# Nanobody variants against a Snodgrassella DUF4926 domain-containing protein

Target sequence: MDYAAGEKVELGDVVTFAGGLEGIIICCFDTKEYFPDFEYESFTDVCKSGVMIRTYGGGLVHYSYPDYDLILLSKADSKS

Starting nanobody (both chains are numbered sequentially, with no antibody numbering scheme): QVQLVESGGGSVQAGGSLRLSCAASGYTPSIIAVAWFRQAPGKGDERVAVIFIASGVTNYADSVKGRFTISQDNAKNTVYLQMNSLKPEDTALYYCASYERLTPHTYPFNWGQGTQVTVSS

In silico complex, binder last:
């Protein structure tokens, strides 16, 4: 799964979305990759694809696919 | 902004029943699903039930199937959790969450603050 600009979506990526909000990719539903503190199985009924983003304020936002307003700001480092 | 307020918590003896309410207020353009979560001391959060608002489809955690029922009253913008045959293991802070559609691809979650349920043996 790739951003609209072509980069691969990975856990820990810092993104902007919705015209200026910022957050971190904490789950990639398509690949079943997620941070250990994310309660993945509580969300699979509603979130079938795409990513979960945790905002810096602590909120959760689901993108069903990485549309063009979901923009990579910086890649996760090679280890969390 | 959607605001979720839980009510109906309290203390009951094992085998008893409680009904929780999750009332939504404020701007509610597209709530897709409402879920009940619980957090017991020393445990992670568990989603106990979800209802999809348009279809009425429900799902339950195995630990509560047959004892808990989630339902909706859309005229009152309220989702209920009927909890029967309560066990001490059901003791937790219960809170609701809404899954909302902001755009065709962007779906924020809103959370209530929770209501305490205590089940004594």
């Amino acid at each position: 799964m790739d951003y609209a600009a072509g980069e691969k979506v990975e856990l820990g990526d810092v993104v902007t979305f919705a015209g200026g909000l910022e957050g971190i990719i904490i789950c990639c539903f398509d690949t079943k990759e997620y941070f250990p503190d994310f309660e993945y199985e509580s969300f699979t009924d509603v979130c079938k694809s795409g990513v979960m983003i945790r905002t810096y304020g602590g909120g959760l936002v689901h993108y069903s696919y990485p549309d063009y307003d979901l923009i990579l700001l910086s890649k996760a480092d090679s280890k969390s | 902004q959607v605001q979720l307020v839980e009510s109906g918590g309290g203390s009951v003896q094992a085998g008893g029943s409680l009904r929780l309410s999750c009332a939504a207020s404020g701007y509610t353009p597209s709530i897709i699903a409402v879920a009940w979560f619980r957090q017991a001391p020393g445990k992670g959060d568990e989603r106990v039930a979800v209802i999809f608002i348009a279809s009425g489809v429900t799902n339950y955690a195995d630990s509560v199937k047959g004892r808990f029922t989630i339902s909706q009253d859309n005229a009152k913008n309220t989702v209920y959790l009927q909890m029967n045959s309560l066990k001490p293991e059901d003791t937790a802070l219960y809170y609701c969450a809404s899954y909302e559609r902001l755009t065709p691809h962007t779906y924020p979650f809103n959370w209530g603050q929770g209501t305490q349920v205590t089940v004594s043996s």

None of these binders has been made or tested, and all structures and binding effects are computed predictions.

## The CDR3 loop and its neighbors

Is the Ala33Met + Phe109Ser variant going to bind the target worse?

Prediction: Yes, far worse, with no reliable binding pose. Binder Ala33, in CDR1, only grazes target Val46. Binder Phe109, in CDR3, rests on the target's Phe43, Val46, Cys47, Met52 and Leu60, and forms a backbone hydrogen bond with Leu60. Small, polar serine probably leaves this hydrophobic patch uncovered, though methionine may also contribute.

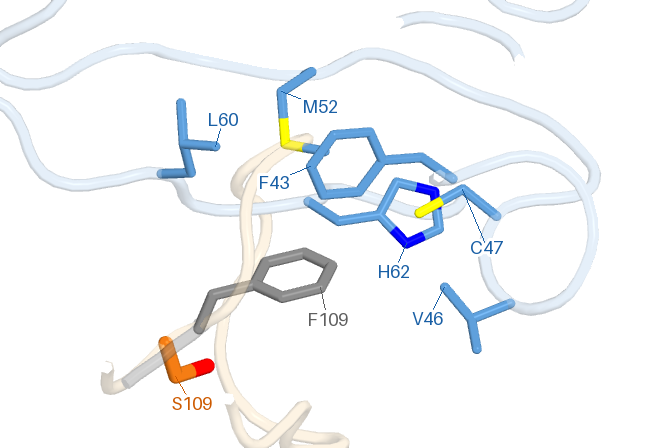
Phe109Ser overlaid on the starting pose near target Phe43, Met52 and Leu60, with the old side chain gray, the new one orange and target residues blue. The close-ups each come from a single predicted structure, whose polar contacts are dashed; some don't hold up in repeat predictions, and the text doesn't count them.

What happens to binding in the Tyr107Arg + Phe109Ile variant?

Prediction: It likely falls sharply, and no dependable pose emerges. Binder Tyr107, also in CDR3, lies against target His62 and hydrogen-bonds to it backbone to backbone. Arginine replaces that ring with a flexible, charged chain. Isoleucine keeps position 109 hydrophobic but may cover too little of the patch.

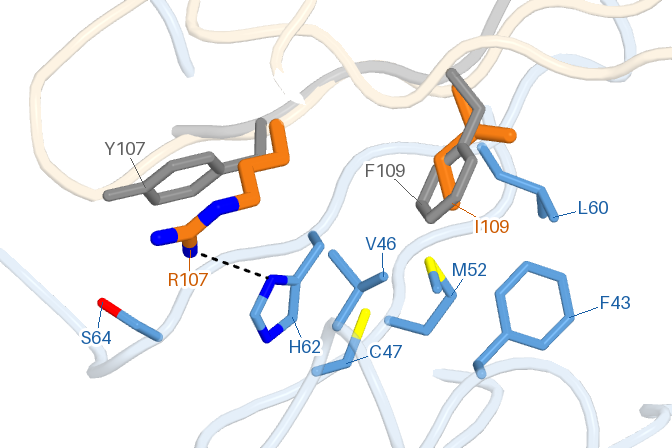
Phe109Ile and Tyr107Arg with target Phe43, Leu60 and His62.

Does Thr106Ala + Phe109Trp leave binding intact?

Prediction: Yes, and it should improve it, making this variant the current lead. In CDR3, Ala106 loses threonine's hydrogen bond to target Tyr63 but still touches that residue. Trp109 keeps phenylalanine's partners and backbone bond, and its larger ring may cover the patch more fully, although neither mutation is tried alone.

Elsewhere, binder Tyr99 loses its hydrogen bond to the backbone of target Val46. Framework Arg47 trades a bond to the backbone of target Ser42 for one made through its own backbone.

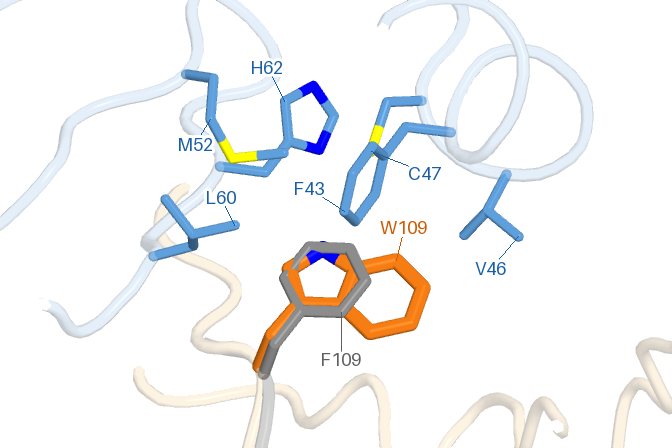
Phe109Trp among target Phe43, Val46, Cys47, Met52 and Leu60.

Does Phe52Met + Ala106Gly make the binder bind the target better?

Prediction: No, it is expected to bind far worse than the current lead. Binder Phe52, in CDR2, presses on Val46 in a target helix, whereas methionine hardly reaches it. Gly106 gives up the packing on target Tyr63, only brushing it and His62. Both mutations thin the interface, and glycine may also loosen the loop.

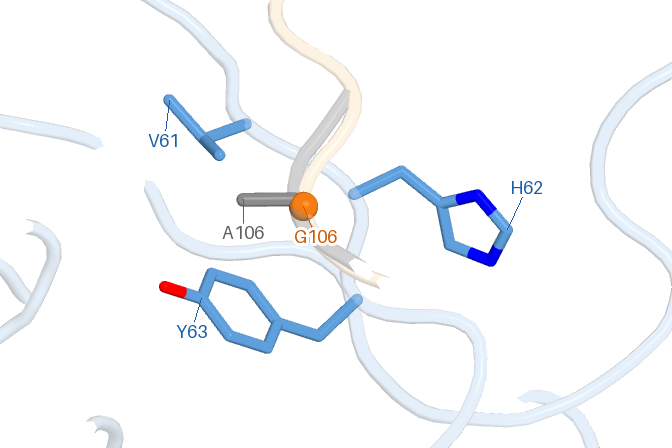
Ala106Gly beside target Val61, His62 and Tyr63.

## Around the target's Asp45, Val46 and His62 strand

What does Tyr99Met + Tyr107Leu do to affinity for the target?

Prediction: It greatly reduces the modelled affinity, leaving no convincing pose. Binder Tyr99, in CDR3, contacts target Val46 and His62 and hydrogen-bonds to the latter. Methionine is poorly suited to replace that bond, while leucine removes the other ring lying against His62.

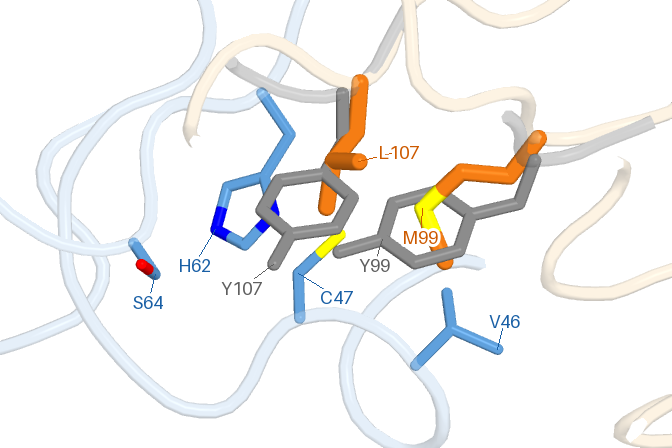
Tyr99Met and Tyr107Leu near target Val46, Cys47 and His62.

Is the Phe52Tyr + Tyr99Thr variant going to bind the target worse?

Prediction: Yes, much worse, and the model cannot place it with confidence. Threonine is probably too short to span target Val46 and His62 as Tyr99 does. Tyrosine at 52 keeps the ring but adds a hydroxyl near a nonpolar contact.

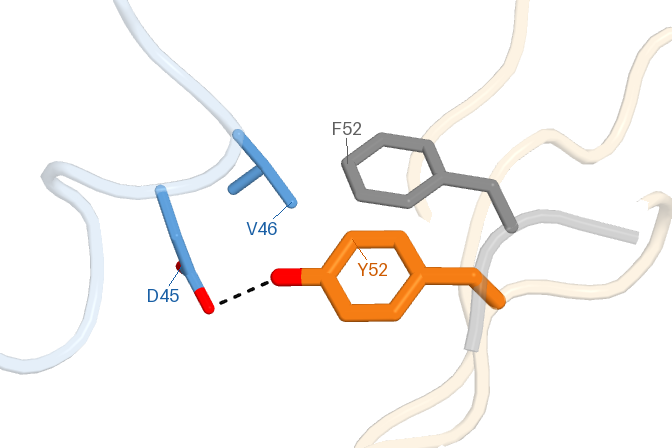
Phe52Tyr beside target Asp45 and Val46.

What happens to binding in the Ala106Trp + Pro108Phe variant?

Prediction: It likely drops steeply, with no trustworthy pose. Binder Ala106 sits against target Tyr63, and Pro108 skims target Leu60 and Val61. Two bulky rings may crowd this strand, and losing proline may change the shape of CDR3.

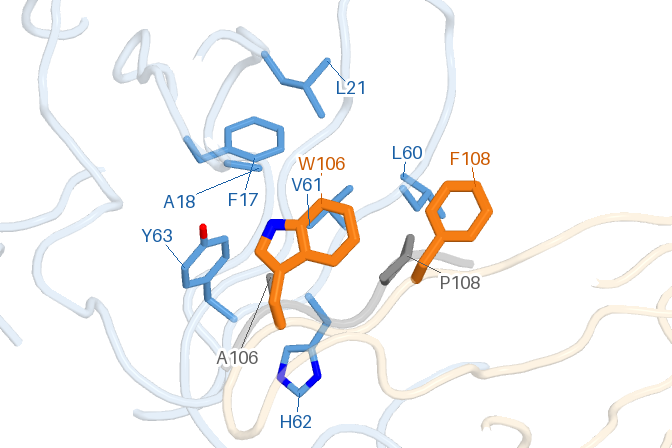
Ala106Trp and Pro108Phe along target Leu60, Val61, His62 and Tyr63.

Does Asn59Asp + His105Leu leave binding intact?

Prediction: No, it severely impairs predicted binding, and the pose becomes uncertain. In the current lead, CDR2's Asn59 hydrogen-bonds to target Asp45, so aspartate would bring like charges together. CDR3's His105 lies against target Tyr65 and Asp67, bonds to Asp67 and pairs its backbone with target Ser64. Leucine's side chain offers no hydrogen bond to this acidic loop.

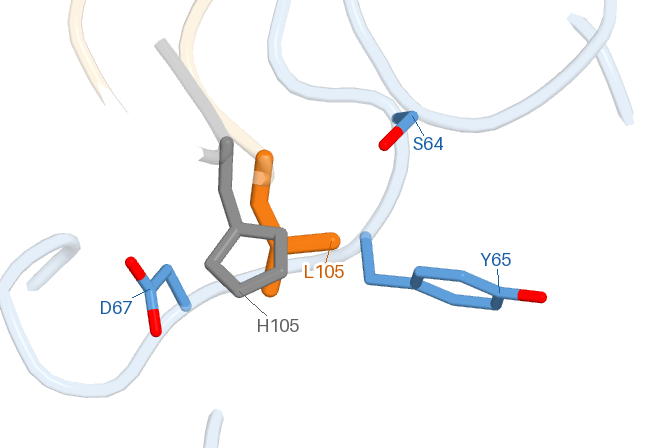
His105Leu near target Ser64, Tyr65 and Asp67.

Does Phe52Leu + Asn59Gln make the binder bind the target better?

Prediction: No, computed binding is far weaker. Leu52 scarcely touches target Val46, and Gln59 loses the hydrogen bond to target Asp45, keeping only a glancing contact. Binder Tyr99 gains contact with target Cys47, which does not compensate. Shape and reach seem to matter here even when the chemistry is similar.

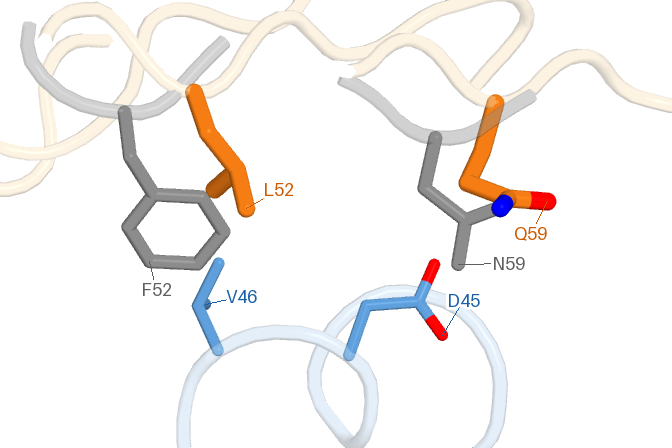
Phe52Leu and Asn59Gln facing target Asp45 and Val46.

What does Ala106Val + Tyr107Phe do to affinity for the target?

Prediction: It raises the expected affinity, and this variant becomes the current lead. Val106 still rests on target Tyr63. Phe107 keeps the backbone bond to target His62 but no longer packs against it, and binder Arg47 regains its bond to the backbone of target Ser42. Valine favors extended backbones and may steady the pairing with the target strand, but the contacts do not show which mutation helps.

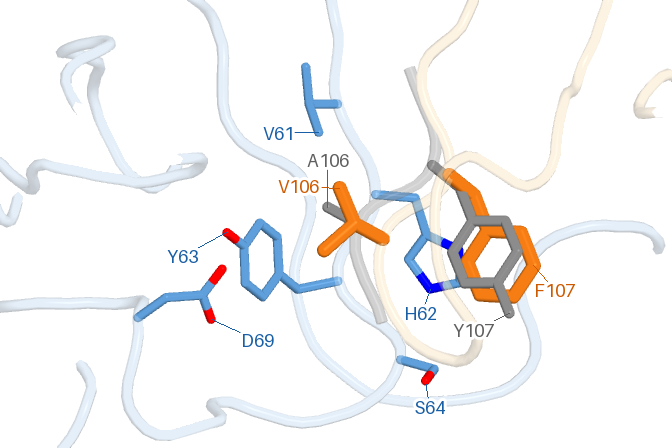
Tyr107Phe and Ala106Val beside target His62, Tyr63 and Ser64.

Is the Tyr99His + Pro104Leu variant going to bind the target worse?

Prediction: Yes, far worse, with no credible pose. Binder Tyr99 now touches target Val46, Cys47 and His62, and the shorter histidine may fail to reach them all or keep the bond to His62. Binder Pro104 only grazes target Ser64, but it may hold CDR3 in shape.

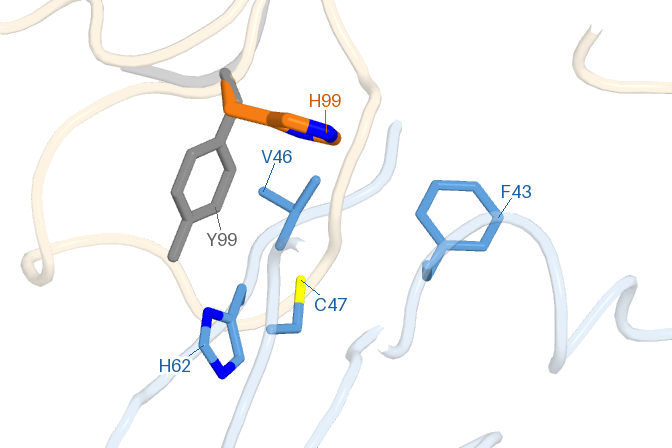
Tyr99His overlaid on the current lead's pose, near target Val46, Cys47 and His62.

What happens to binding in the Phe52Tyr + Tyr99Phe variant?

Prediction: It likely goes down a long way, and no firm pose is found. The binder gains a hydroxyl at 52, by target Val46, and loses the one at 99 that probably bonds to target His62. Both variants containing Phe52Tyr also alter Tyr99, so the blame cannot be divided.

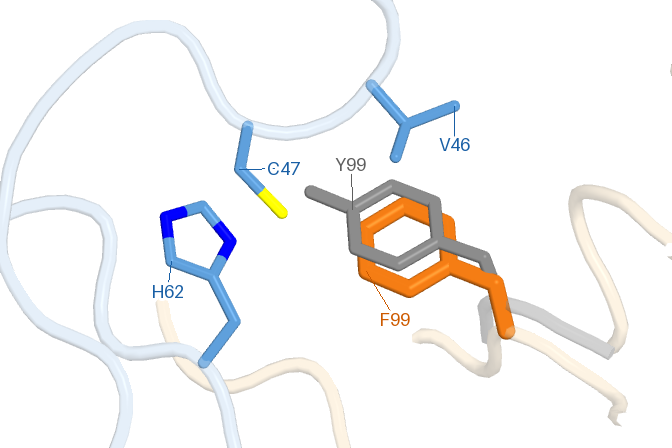
Tyr99Phe with target Val46, Cys47 and His62.

Does Phe52Asp + Tyr99Arg leave binding intact?

Prediction: No, modelled binding is impaired, though less severely than in the other Tyr99 variants. Asp52 makes no lasting target contact. Arg99 lies against target Val46 and bonds to its backbone, perhaps a partial substitute, but loses target Cys47 and His62.

Binder Phe107 gains packing on His62. However, the binder's Asn59, His105 and Trp109 lose their links to target Asp45, Asp69 and Cys47, respectively.

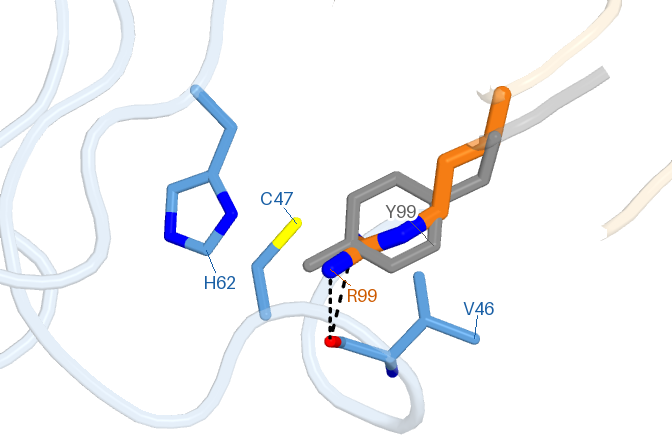
Tyr99Arg near target Val46, Cys47 and His62.

## The margins of the interface

Does Ser30Ala + Glu100Val make the binder bind the target better?

Prediction: No, binding is expected to stay about the same, and the current lead is retained. Neither binder position, 30 in CDR1 or 100 in CDR3, touches the target steadily before or after, which probably explains the tolerance. Binder His105 loses its hydrogen bond to target Asp67 without an evident cost.

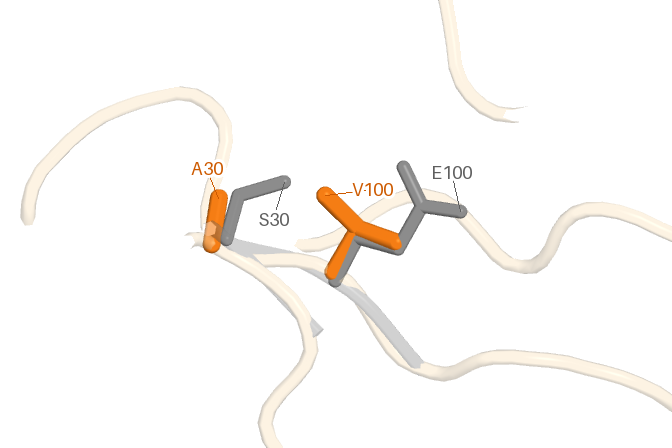
Ser30Ala and Glu100Val, with no target residue close enough to draw.

What does Ile32Glu + Val34Thr do to affinity for the target?

Prediction: It raises the computed affinity, so this variant takes over as the current lead. Both mutations make CDR1 more polar, yet neither the old nor the new residues hold any steady contact with the target. The contacts do not explain the gain.

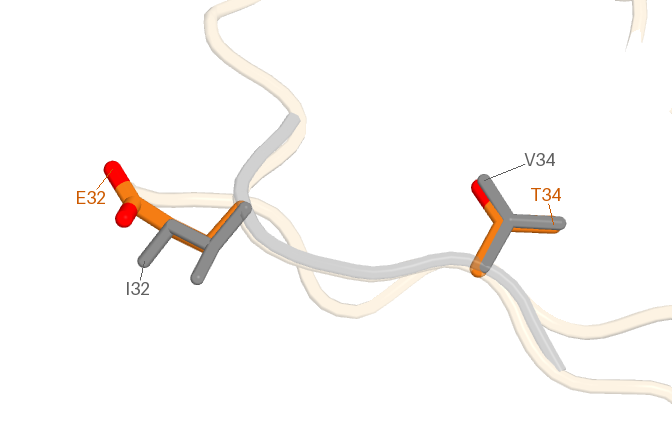
Ile32Glu and Val34Thr, with no target residue within drawing range.

## The patch around the target's Phe43 and Leu60

Is the Val50Leu + Trp109Arg variant going to bind the target worse?

Prediction: Yes, much worse, without a reliable pose. Arginine would put a charge on the hydrophobic patch that binder Trp109 covers, probably at considerable cost. CDR2's Val50 lightly touches target Asp45 and Val46, and the longer leucine could crowd them.

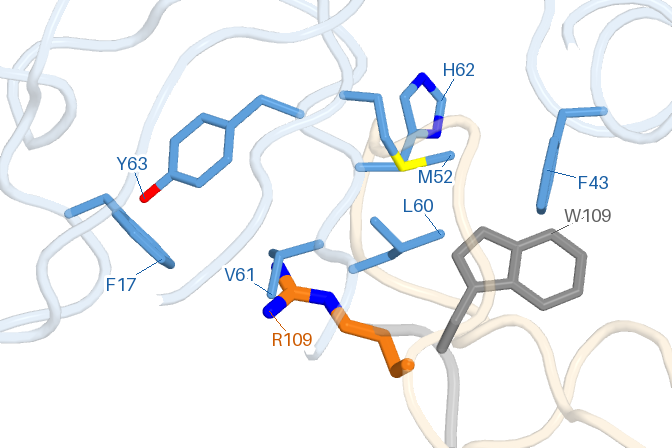
Trp109Arg overlaid on the current lead's pose, near target Phe43, Met52 and Leu60.

What happens to binding in the Phe107Leu + Trp109Asp variant?

Prediction: It likely falls heavily, and no clear pose remains. Aspartate is both short and charged, a poor match for target Phe43, Met52 and Leu60. Leucine could in principle keep Phe107's backbone bond to target His62, so position 109 is the likelier cause.

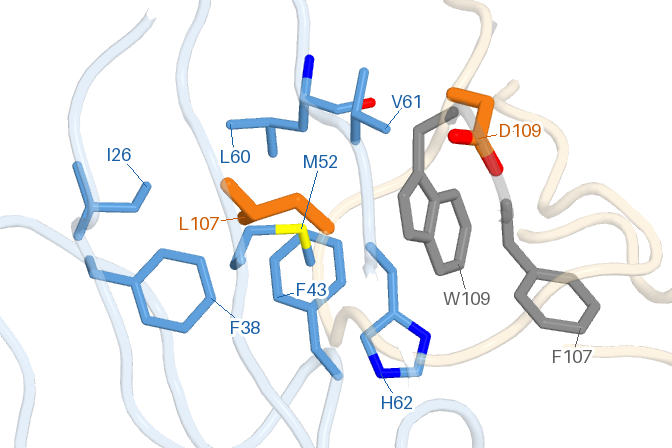
Trp109Asp and Phe107Leu overlaid on the current lead's pose, near target Phe43, Met52, Leu60 and His62.

Does Phe107Pro + Trp109Tyr leave binding intact?

Prediction: No, predicted binding is badly impaired, and the pose is unresolved. Proline lacks a backbone NH and may disrupt the pairing with target His62. Tyrosine stays aromatic but brings a hydroxyl to the nonpolar patch. Either could be responsible.

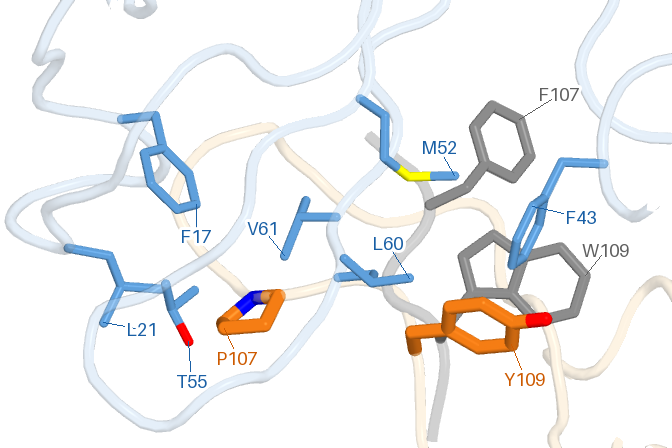
Trp109Tyr and Phe107Pro overlaid on the current lead's pose, near target Phe43, Met52 and Leu60.

## What this target wants from a binder

The best design carries Ile32Glu + Val34Thr + Thr106Val + Tyr107Phe + Phe109Trp. It has a confidently modelled interface and is predicted to bind far better than the starting nanobody.

Final sequence: QVQLVESGGGSVQAGGSLRLSCAASGYTPSIEATAWFRQAPGKGDERVAVIFIASGVTNYADSVKGRFTISQDNAKNTVYLQMNSLKPEDTALYYCASYERLTPHVFPWNWGQGTQVTVSS

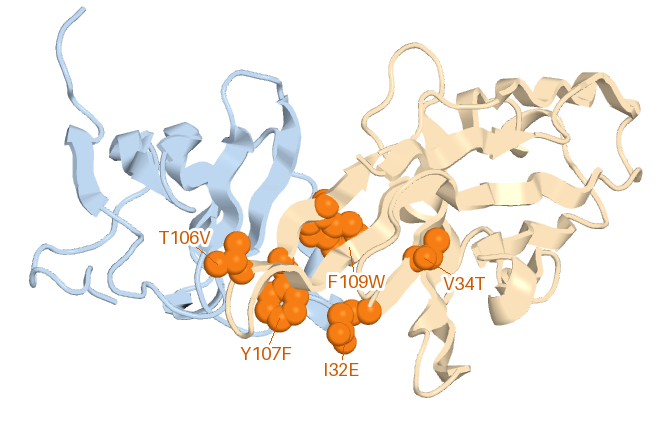
The final complex, with the target pale blue, the binder pale orange and side chains that differ from the start as orange spheres.

Every variant changes two residues, so preferences at single positions are inferences. The predictions favor a large hydrophobic ring at binder position 109, with tryptophan in the best design, covering the target's Phe43, Val46, Cys47, Met52 and Leu60. They also favor a CDR3 whose backbone pairs at 105, 107 and 109 with target Ser64, His62 and Leu60. Along that stretch, histidine suits 105, facing target Asp67 and Asp69, a modest side chain such as valine suits 106, and an aromatic ring suits 107.

Around the target helix, the predictions favor keeping the binder's Tyr99 between target Val46 and His62, Phe52 on Val46, and Asn59 bonded to Asp45. In the framework, which is never mutated, Arg47 forms a salt bridge with target Asp45, while Phe37 and Trp111 rest on target Phe43. In CDR1, Glu32 and Thr34 are favored as a pair, for reasons that remain unclear.

The models argue against small or charged residues at 109, glycine or great bulk at 106, proline at 107, a negative charge facing target Asp45, and even conservative replacements of the binder's Phe52 and Tyr99.